The target is a PIN domain-containing protein from Candidatus Amesbacteria.

Target sequence: MNLVVDASVVLAVLLGEKENSKVVLTLAKAESLLSPMIIFYEVLNGLKYGVTRKRLIKEEAGEAWEKFRELGIEMIEQEGEAEAIFELACDRNISVYDAAYIVLAKKFKCQLLSLDKRLAELV

Starting nanobody, numbered sequentially along the chain: QVQLQESGGGLVQAGDSLRLSCTTSGSIFRFLAMGWFRQAPGEEREFGASIGRSGSTNYADSVKGRFTISRDNAKNTVYLQMNSLKAEDTAVYYCAAGLGFSARGRGLYYYWGQGTQVTVSS

The predicted pose of the binder on its target:
């Protein structure tokens, strides 16, 4: 079973490894992990934010980034889905970034795993 | 909870072979990436080998060709066959379990065994 994951889940897994065993076990049962390409920047921004707020030093952020690459998320291009993403964002009054995850989950007919349960329910 | 138990360590001579085993408690073994890491005295833990849930393997250059990782999902067990052992292979060997979805990635490891000592005398 494929699973779409957002940056909230990924950052939790990268930064809170020992305390996120339930999320880790949920992810383990997926056959593959999918995300829109925006996740690349969202993870980088989350790591940068952790450094800026002194929850990480730059070395730790670099290690977390390597762990992200080792995780093996398939990043999907959505060039042909701009209208669907925009319409959903407008209809549900959410960001286009969040809508991209929902549209991807609908396209692949799979669940969205997010720490924001409202987003997962829109799939 | 995932619990890991290593076995099979010991004292051997250079050139010998040794087989390590790691048994996992819990029903989710078949979904996990499994790995072997090692740590020599005074050094950082280093990657040795990994095997994905589909059987894809990765090896550190220092052990490639001499070590073979394998898994038996029916027994919830991962193995490390270590051939042509050298004094520099002396270390505590740790079994690890985690996530790995790419055949090329080494995976991310969240669950660790207590380690088993391997000592290779010259």
């Amino acid at each position: 079973m494929n699973l779409v994951v957002d940056a909230s889940v990924v950052l939790a897994v990268l930064l809170g490894e020992k305390e996120n065993s339930k999320v880790v076990l949920t992810l383990a049962k997926a056959e593959s992990l999918l995300s829109p390409m925006i996740i690349f920047y969202e993870v980088l921004n989350g790591l940068k934010y952790g450094v800026t707020r002194k929850r990480l030093i730059k070395e730790e952020a670099g290690e977390a980034w390597e762990k992200f690459r080792e995780l093996g998320i398939e990043m999907i291009e959505q060039e042909g889905e701009a209208e669907a993403i925009f319409e959903l964002a407008c209809d549900r009054n959410i960001s286009v970034y969040d809508a991209a995850y929902i549209v991807l989950a609908k396209k692949f007919k799979c669940q969205l795993l997010s720490l924001d349960k409202r987003l997962a329910e829109l799939v | 909870q995932v619990q890991l138990q290593e076995s099979g360590g010991g004292l051997v001579q250079a050139g010998d072979s040794l087989r390590l085993s790691c048994t996992t408690s819990g029903s989710i073994f078949r979904f996990l990436a499994m790995g072997w890491f090692r740590q020599a005295p005074g050094e950082e833990r280093e990657f040795g080998a990994s095997i994905g849930r589909s059987g894809s393997t990765n090896y550190a250059d220092s052990v490639k060709g001499r070590f073979t990782i394998s898994r038996d999902n029916a027994k919830n067990t991962v193995y490390l066959q270590m051939n042509s052992l050298k004094a520099e292979d002396t270390a505590v060997y740790y079994c690890a379990a985690g996530l790995g979805f790419s055949a090329r990635g080494r995976g991310l490891y969240y669950y660790w065994g207590q380690g088993t000592q391997v000592t290779v005398s010259s």

All structures and effects described here were predicted by computation, and none was measured.

## Variant 1

The first variant combined F31N and L32F in CDR1 with G105S in CDR3. Binder F31 had packed against target A28 and K29, while L32 only grazed target A28 and G105 grazed target E70.

The modelled interaction got stronger, and this variant became the parent sequence. N31 hydrogen-bonded to the backbone of target A28, F32 packed against that alanine, and S105 hydrogen-bonded to target E70 through both backbone and side chain. The pose also shifted. Binder A103 and R104 engaged E70, and binder F101 traded its packing on target A30, L33 and L71 for G72. The larger ring at 32 and the new hydroxyl at 105 plausibly turned glancing contacts into useful ones, although no mutation could be credited alone.

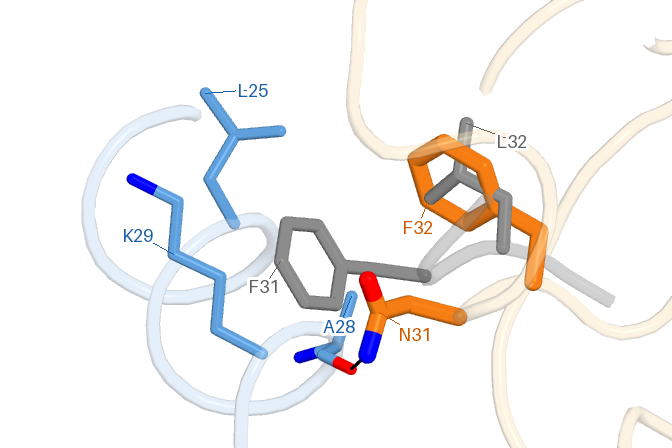
F31N and L32F are shown near target L25, A28 and K29, with old side chains in gray, new ones in orange and target residues in blue. Dashes in these pictures mark polar contacts in a single prediction; the text follows the consensus of the predictions, so the two can differ.

## Variant 2

Next came R53K in CDR2 and Y110F in CDR3. Binder R53 had hydrogen-bonded to the backbone of target A28 and A30, and Y110 lay against target V24.

The pair was computed to be favorable, and both mutations were carried forward. K53 and F110 made the same contacts as their predecessors, which left the gain unexplained. Lysine can still donate hydrogen bonds to carbonyls at a helix end, and packing on valine needs no hydroxyl, so both jobs were probably easy to preserve.

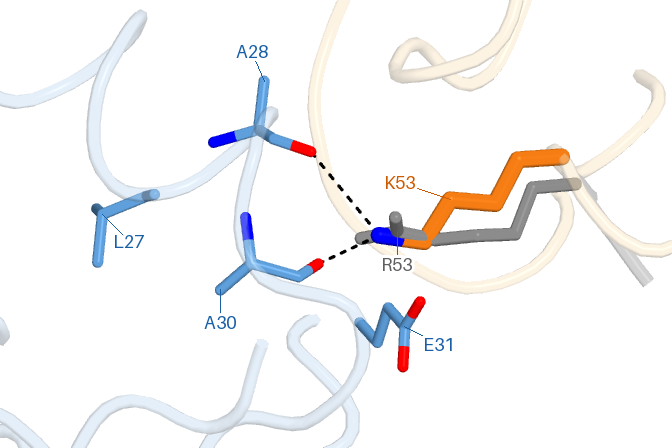
R53K is shown beside target L27, A28, A30 and E31.

## Variant 3

A103K, L108Y and Y111F all altered CDR3. Binder A103 had rested on target E70, L108 packed against target K67, E70 and L71, and Y111 brushed target S21, V24 and L25.

These mutations were predicted to be very harmful, and the parent sequence was kept. The nanobody could no longer be placed reliably. Longer side chains at 103 and 108 may have crowded the helix bearing target E70, despite the charge match a lysine might offer.

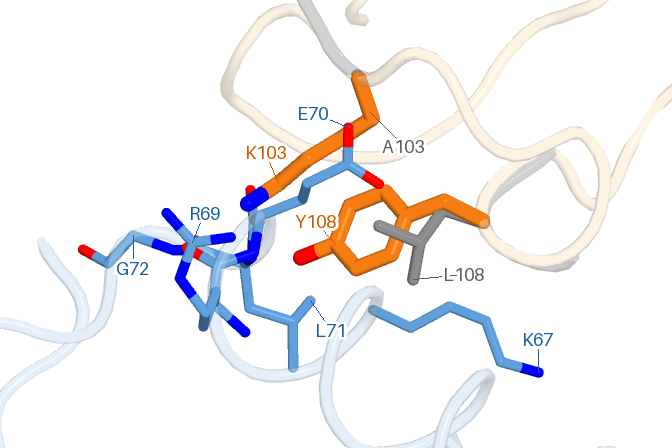
L108Y and A103K are laid onto the parent pose near target K67, E70 and L71.

## Variant 4

This variant carried S105W, F110W and Y111R. In the parent sequence, S105 packed on target K67 and hydrogen-bonded to E70, F110 met target V24, and Y111 made only light contact.

The result was computed to be highly unfavorable, so it was set aside. No dependable pose emerged. Tryptophan at 105 removed the serine hydroxyl and added considerable bulk, a plausible cause, though the other two mutations may have contributed.

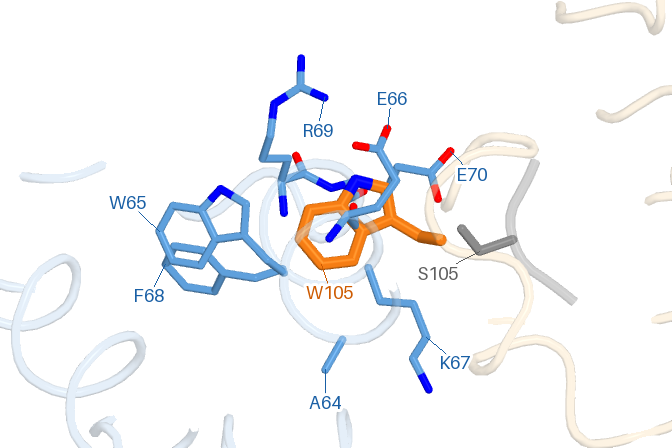
S105W is superimposed on the parent pose beside target E66, K67 and E70.

## Variant 5

F32Y, A103Y and R104K were tested together. Binder F32 had packed on target A28, A103 sat against target E70, and the backbone of R104 hydrogen-bonded to that glutamate.

The modelled interaction got much weaker, and the parent sequence stood. Y32 and K104 kept the old contacts, and Y103 even added packing and a hydrogen bond to target L71. However, the pose moved, and binder N31, L99 and F101 lost their packing on target A28, L71 and G72, respectively. The tyrosine at 103 may have made its new contacts at the expense of the wider fit.

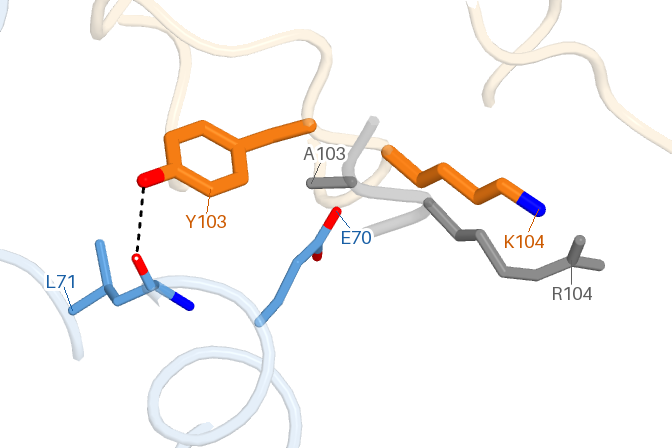
A103Y and R104K are shown with target E70 and L71.

## Variant 6

N31D and S102R were combined with F32L, a return to the starting leucine. Binder N31 had packed on target A28 and K29, and F32 on A28, whereas S102 had no consistent partner.

The combination was predicted to be harmful and was not retained. D31 packed only on target K29, L32 skimmed target L25 and A28, and R102 hardly reached target E70. Binder I28 and K53 gained contacts, but F101 and A103 lost packing. Looser coverage of target A28 was a likely cost, which the potential charge pairs apparently did not repay.

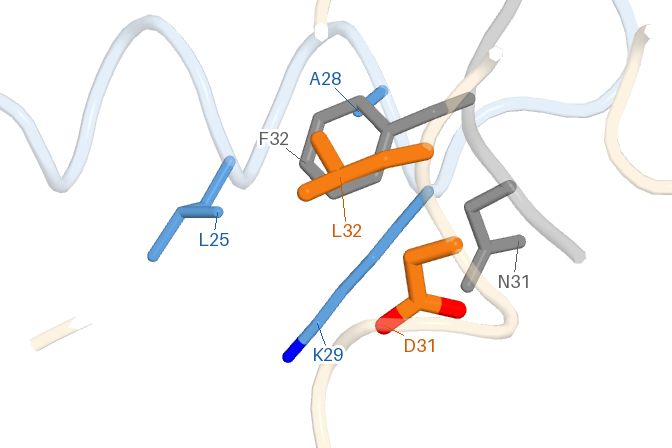
N31D and F32L appear next to target L25, A28 and K29.

## Variant 7

L99D and G107K introduced charges into CDR3. Binder L99 had nestled among target V24, L27, A28 and L71, while G107 lay lightly against target K67.

The change was computed to be strongly unfavorable and was dropped. The position of the nanobody became uncertain. Burying aspartate in a hydrophobic patch is usually costly, and lysine at 107 would have approached another positive charge, so either could have been responsible.

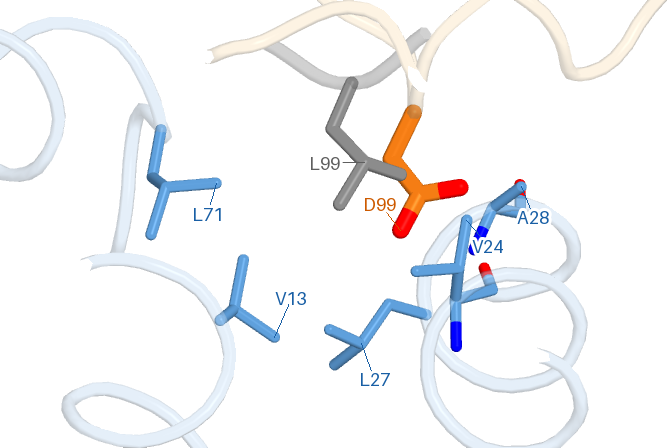
L99D is laid onto the parent pose among target V24, L27, A28 and L71.

## Variant 8

Here N31K and F32E accompanied Y111F. Binder N31 and F32 had together covered target A28, with N31 also touching K29, and Y111 lay loosely by target S21, V24 and L25.

A much weaker modelled interaction left the parent sequence in place. No trustworthy complex was obtained. Glutamate probably made a poor replacement for a ring resting on alanine, and K31 may have been repelled by target K29. The effect of Y111F could not be separated from these.

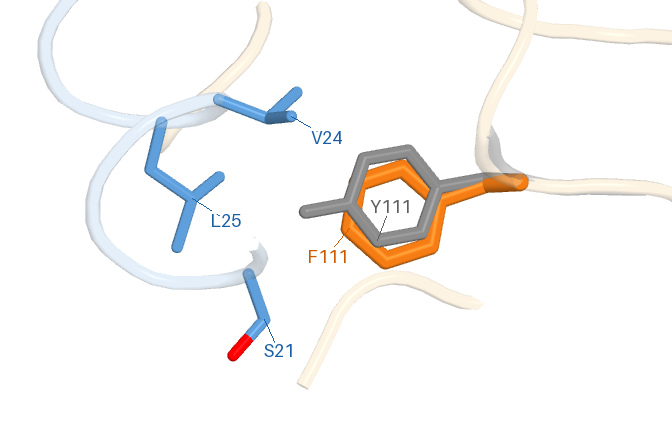
Y111F is overlaid on the parent pose near target S21, V24 and L25.

## Variant 9

F32V was paired with G107Y. The binder's phenylalanine had packed on target A28, and its glycine had just reached target K67.

Together they were predicted to be severely harmful, and neither was kept. The binding mode was unresolved. Valine may have been too short to cover A28, while position 107 may have needed glycine's small size or backbone flexibility.

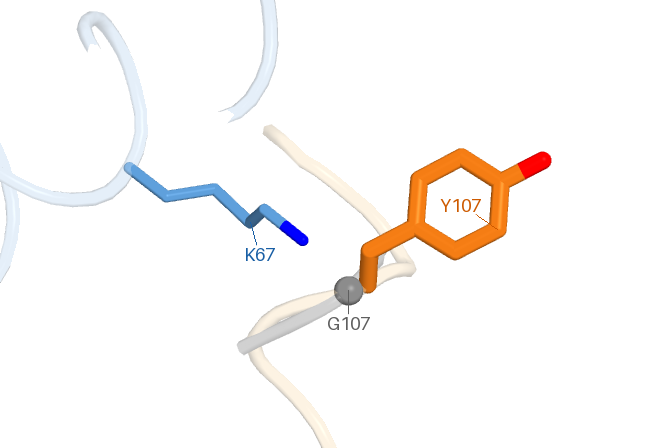
G107Y is placed on the parent pose beside target K67.

## Variant 10

The mutations were L99I and Y111R. Binder L99 had occupied the patch formed by target V24, L27, A28 and L71, and Y111 had grazed its edge.

This pair was computed to be very unfavorable and was discarded, with no reliable pose to inspect. Isoleucine is as hydrophobic as leucine but branches nearer the backbone, so shape may have mattered. Alternatively, arginine may have been unwelcome beside target V24 and L25.

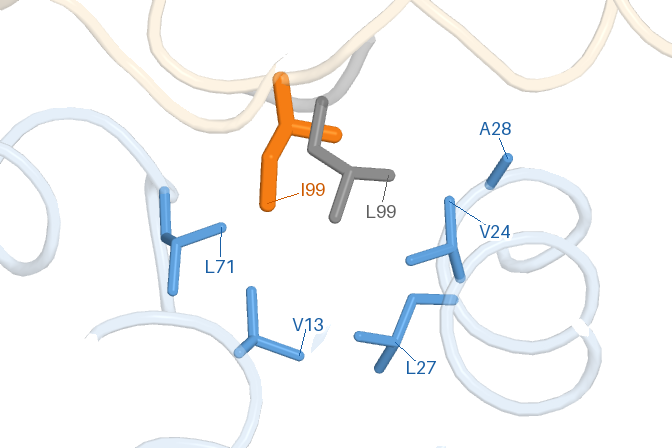
L99I is laid onto the parent pose near target V24, L27, A28 and L71.

## Variant 11

K53F, R104G and F110I each replaced a contacting residue. Binder K53 had hydrogen-bonded to the backbone of target A28 and A30, the R104 backbone bonded to target E70, and F110 packed on target V24.

The modelled interaction weakened sharply, and the parent sequence was retained. The nanobody had no well-defined placement. A phenylalanine side chain cannot supply the hydrogen bonds of lysine, and glycine may have loosened CDR3, though the share of each mutation was unknown.

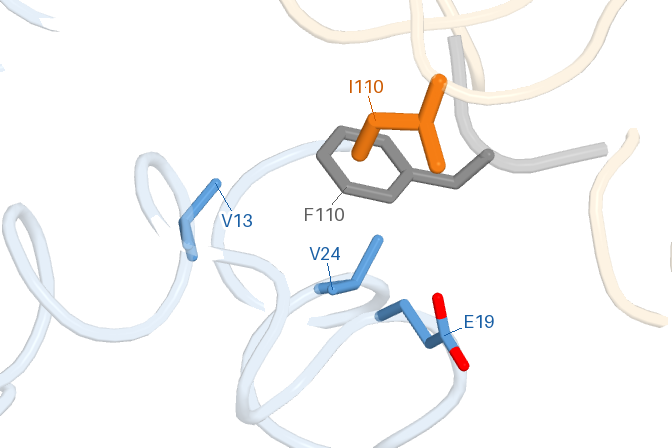
F110I is shown with target V13, E19 and V24.

## Variant 12

This variant brought together N31I, G100W and S105N. Binder N31 had packed on target A28 and K29, G100 skirted target E70 and L71, and S105 packed on target K67 while hydrogen-bonding to E70.

The predicted effect was very harmful, so none was adopted. No convincing pose was found. The light contact of G100 need not have meant room for tryptophan, and asparagine may not have reproduced the serine's bonding geometry.

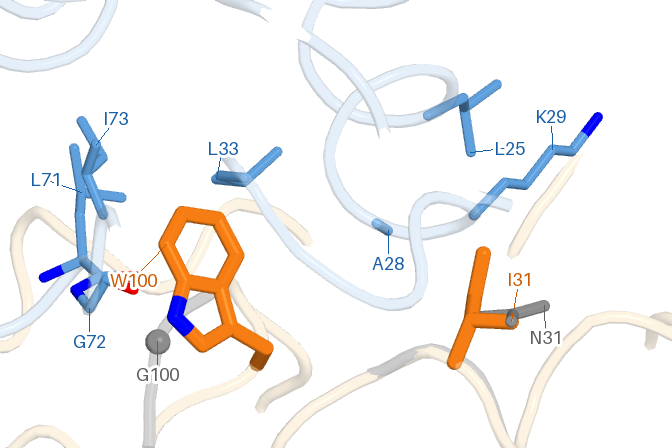
G100W and N31I are overlaid on the parent pose near target A28, K29, L71 and G72.

## Variant 13

F101K was made alone. Binder F101 had packed on target G72 and shared a backbone-to-backbone hydrogen bond with target E70.

The mutation was predicted to be helpful, and the variant became the parent sequence. K101 only brushed target E70 and G72, so direct contacts did not explain the gain. Lysine may have been better suited to a partly exposed position near the acidic E70. The ring was evidently dispensable in the model.

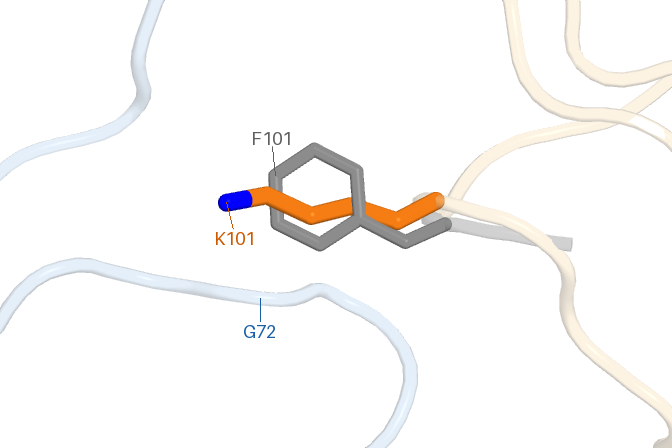
F101K is shown beside target G72.

## Variant 14

I28M, L99F and L108A changed the sizes or shapes of hydrophobic side chains. Binder I28 had lightly touched target L25 and K29, L99 filled the patch around target V24, L27 and A28, and L108 lay on target K67 and E70. Both leucines packed on target L71.

The set was computed to be highly unfavorable and was not carried forward. Its pose could not be established. Phenylalanine may have overfilled the site at 99 while alanine left a gap at 108, disturbing both contacts with L71.

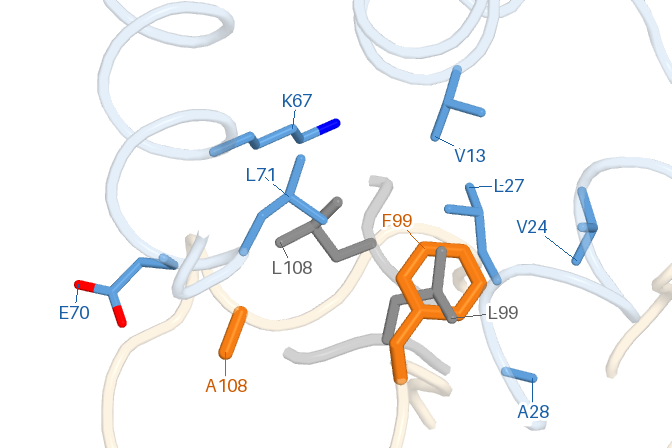
L99F and L108A are shown with target V24, L27, A28, K67, E70 and L71.

## Variant 15

F32I, L99F and S105H were combined. Binder F32 had packed on target L25 and A28, L99 sat in the adjoining hydrophobic patch, and S105 engaged target K67 and E70.

The modelled interaction became far weaker, and the parent sequence was unchanged. Again the nanobody lacked a reliable placement. Losing the ring at 32 or crowding positions 99 and 105 could each have been the cause.

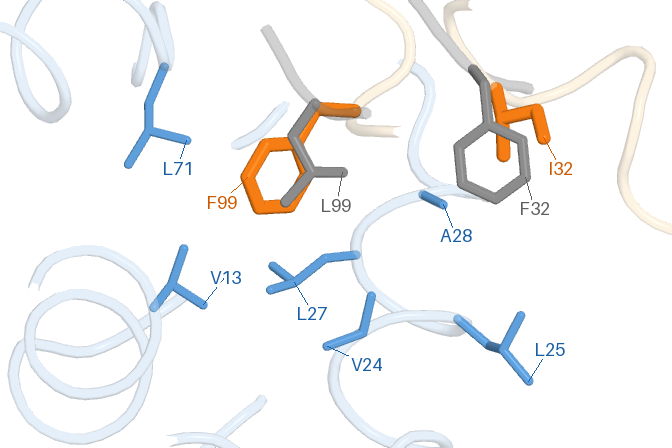
L99F and F32I appear near target V24, L25, L27, A28 and L71.

## What the predictions favor

The best design was variant 13, carrying F31N, L32F, R53K, F101K, G105S and Y110F. Its interface was modelled with confidence, and its predicted interaction was much stronger than that of the starting nanobody.

Final sequence: QVQLQESGGGLVQAGDSLRLSCTTSGSIFRNFAMGWFRQAPGEEREFGASIGKSGSTNYADSVKGRFTISRDNAKNTVYLQMNSLKAEDTAVYYCAAGLGKSARSRGLYFYWGQGTQVTVSS

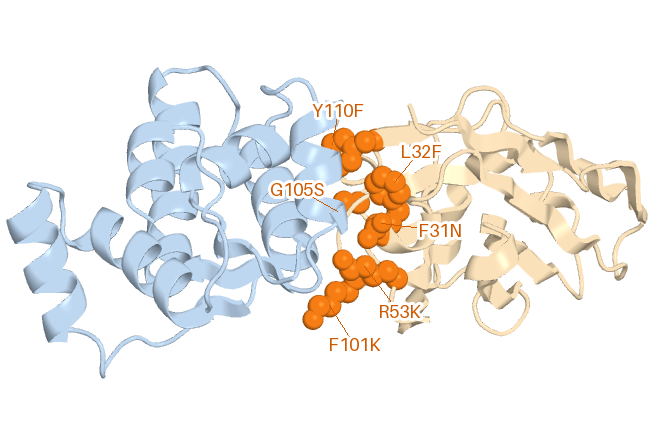
The whole final complex is shown with the target in pale blue, the binder in pale orange and the side chains that differ from the start as orange spheres.

The predictions favored close nonpolar packing on target V24, L25, L27, A28 and L71. Binder L99 sat at the center, supported by phenylalanines at 32 and 110 and leucine at 108. Around this patch, they favored a compact, neutral asparagine at binder position 31, a lysine at 53 donating hydrogen bonds to the backbone of target A28 and A30, and a small serine at 105 bonding to target E70. Binder A103 and the backbone of R104 also held E70. At 101, lysine was preferred to phenylalanine, the only preference isolated by a single mutation.

The predictions argued against charge in the hydrophobic patch, replacement of binder L99 or the F32 ring, and added bulk at binder G100, A103, S105 and G107. Because those changes always came with other mutations, they marked risks rather than firm rules for each position.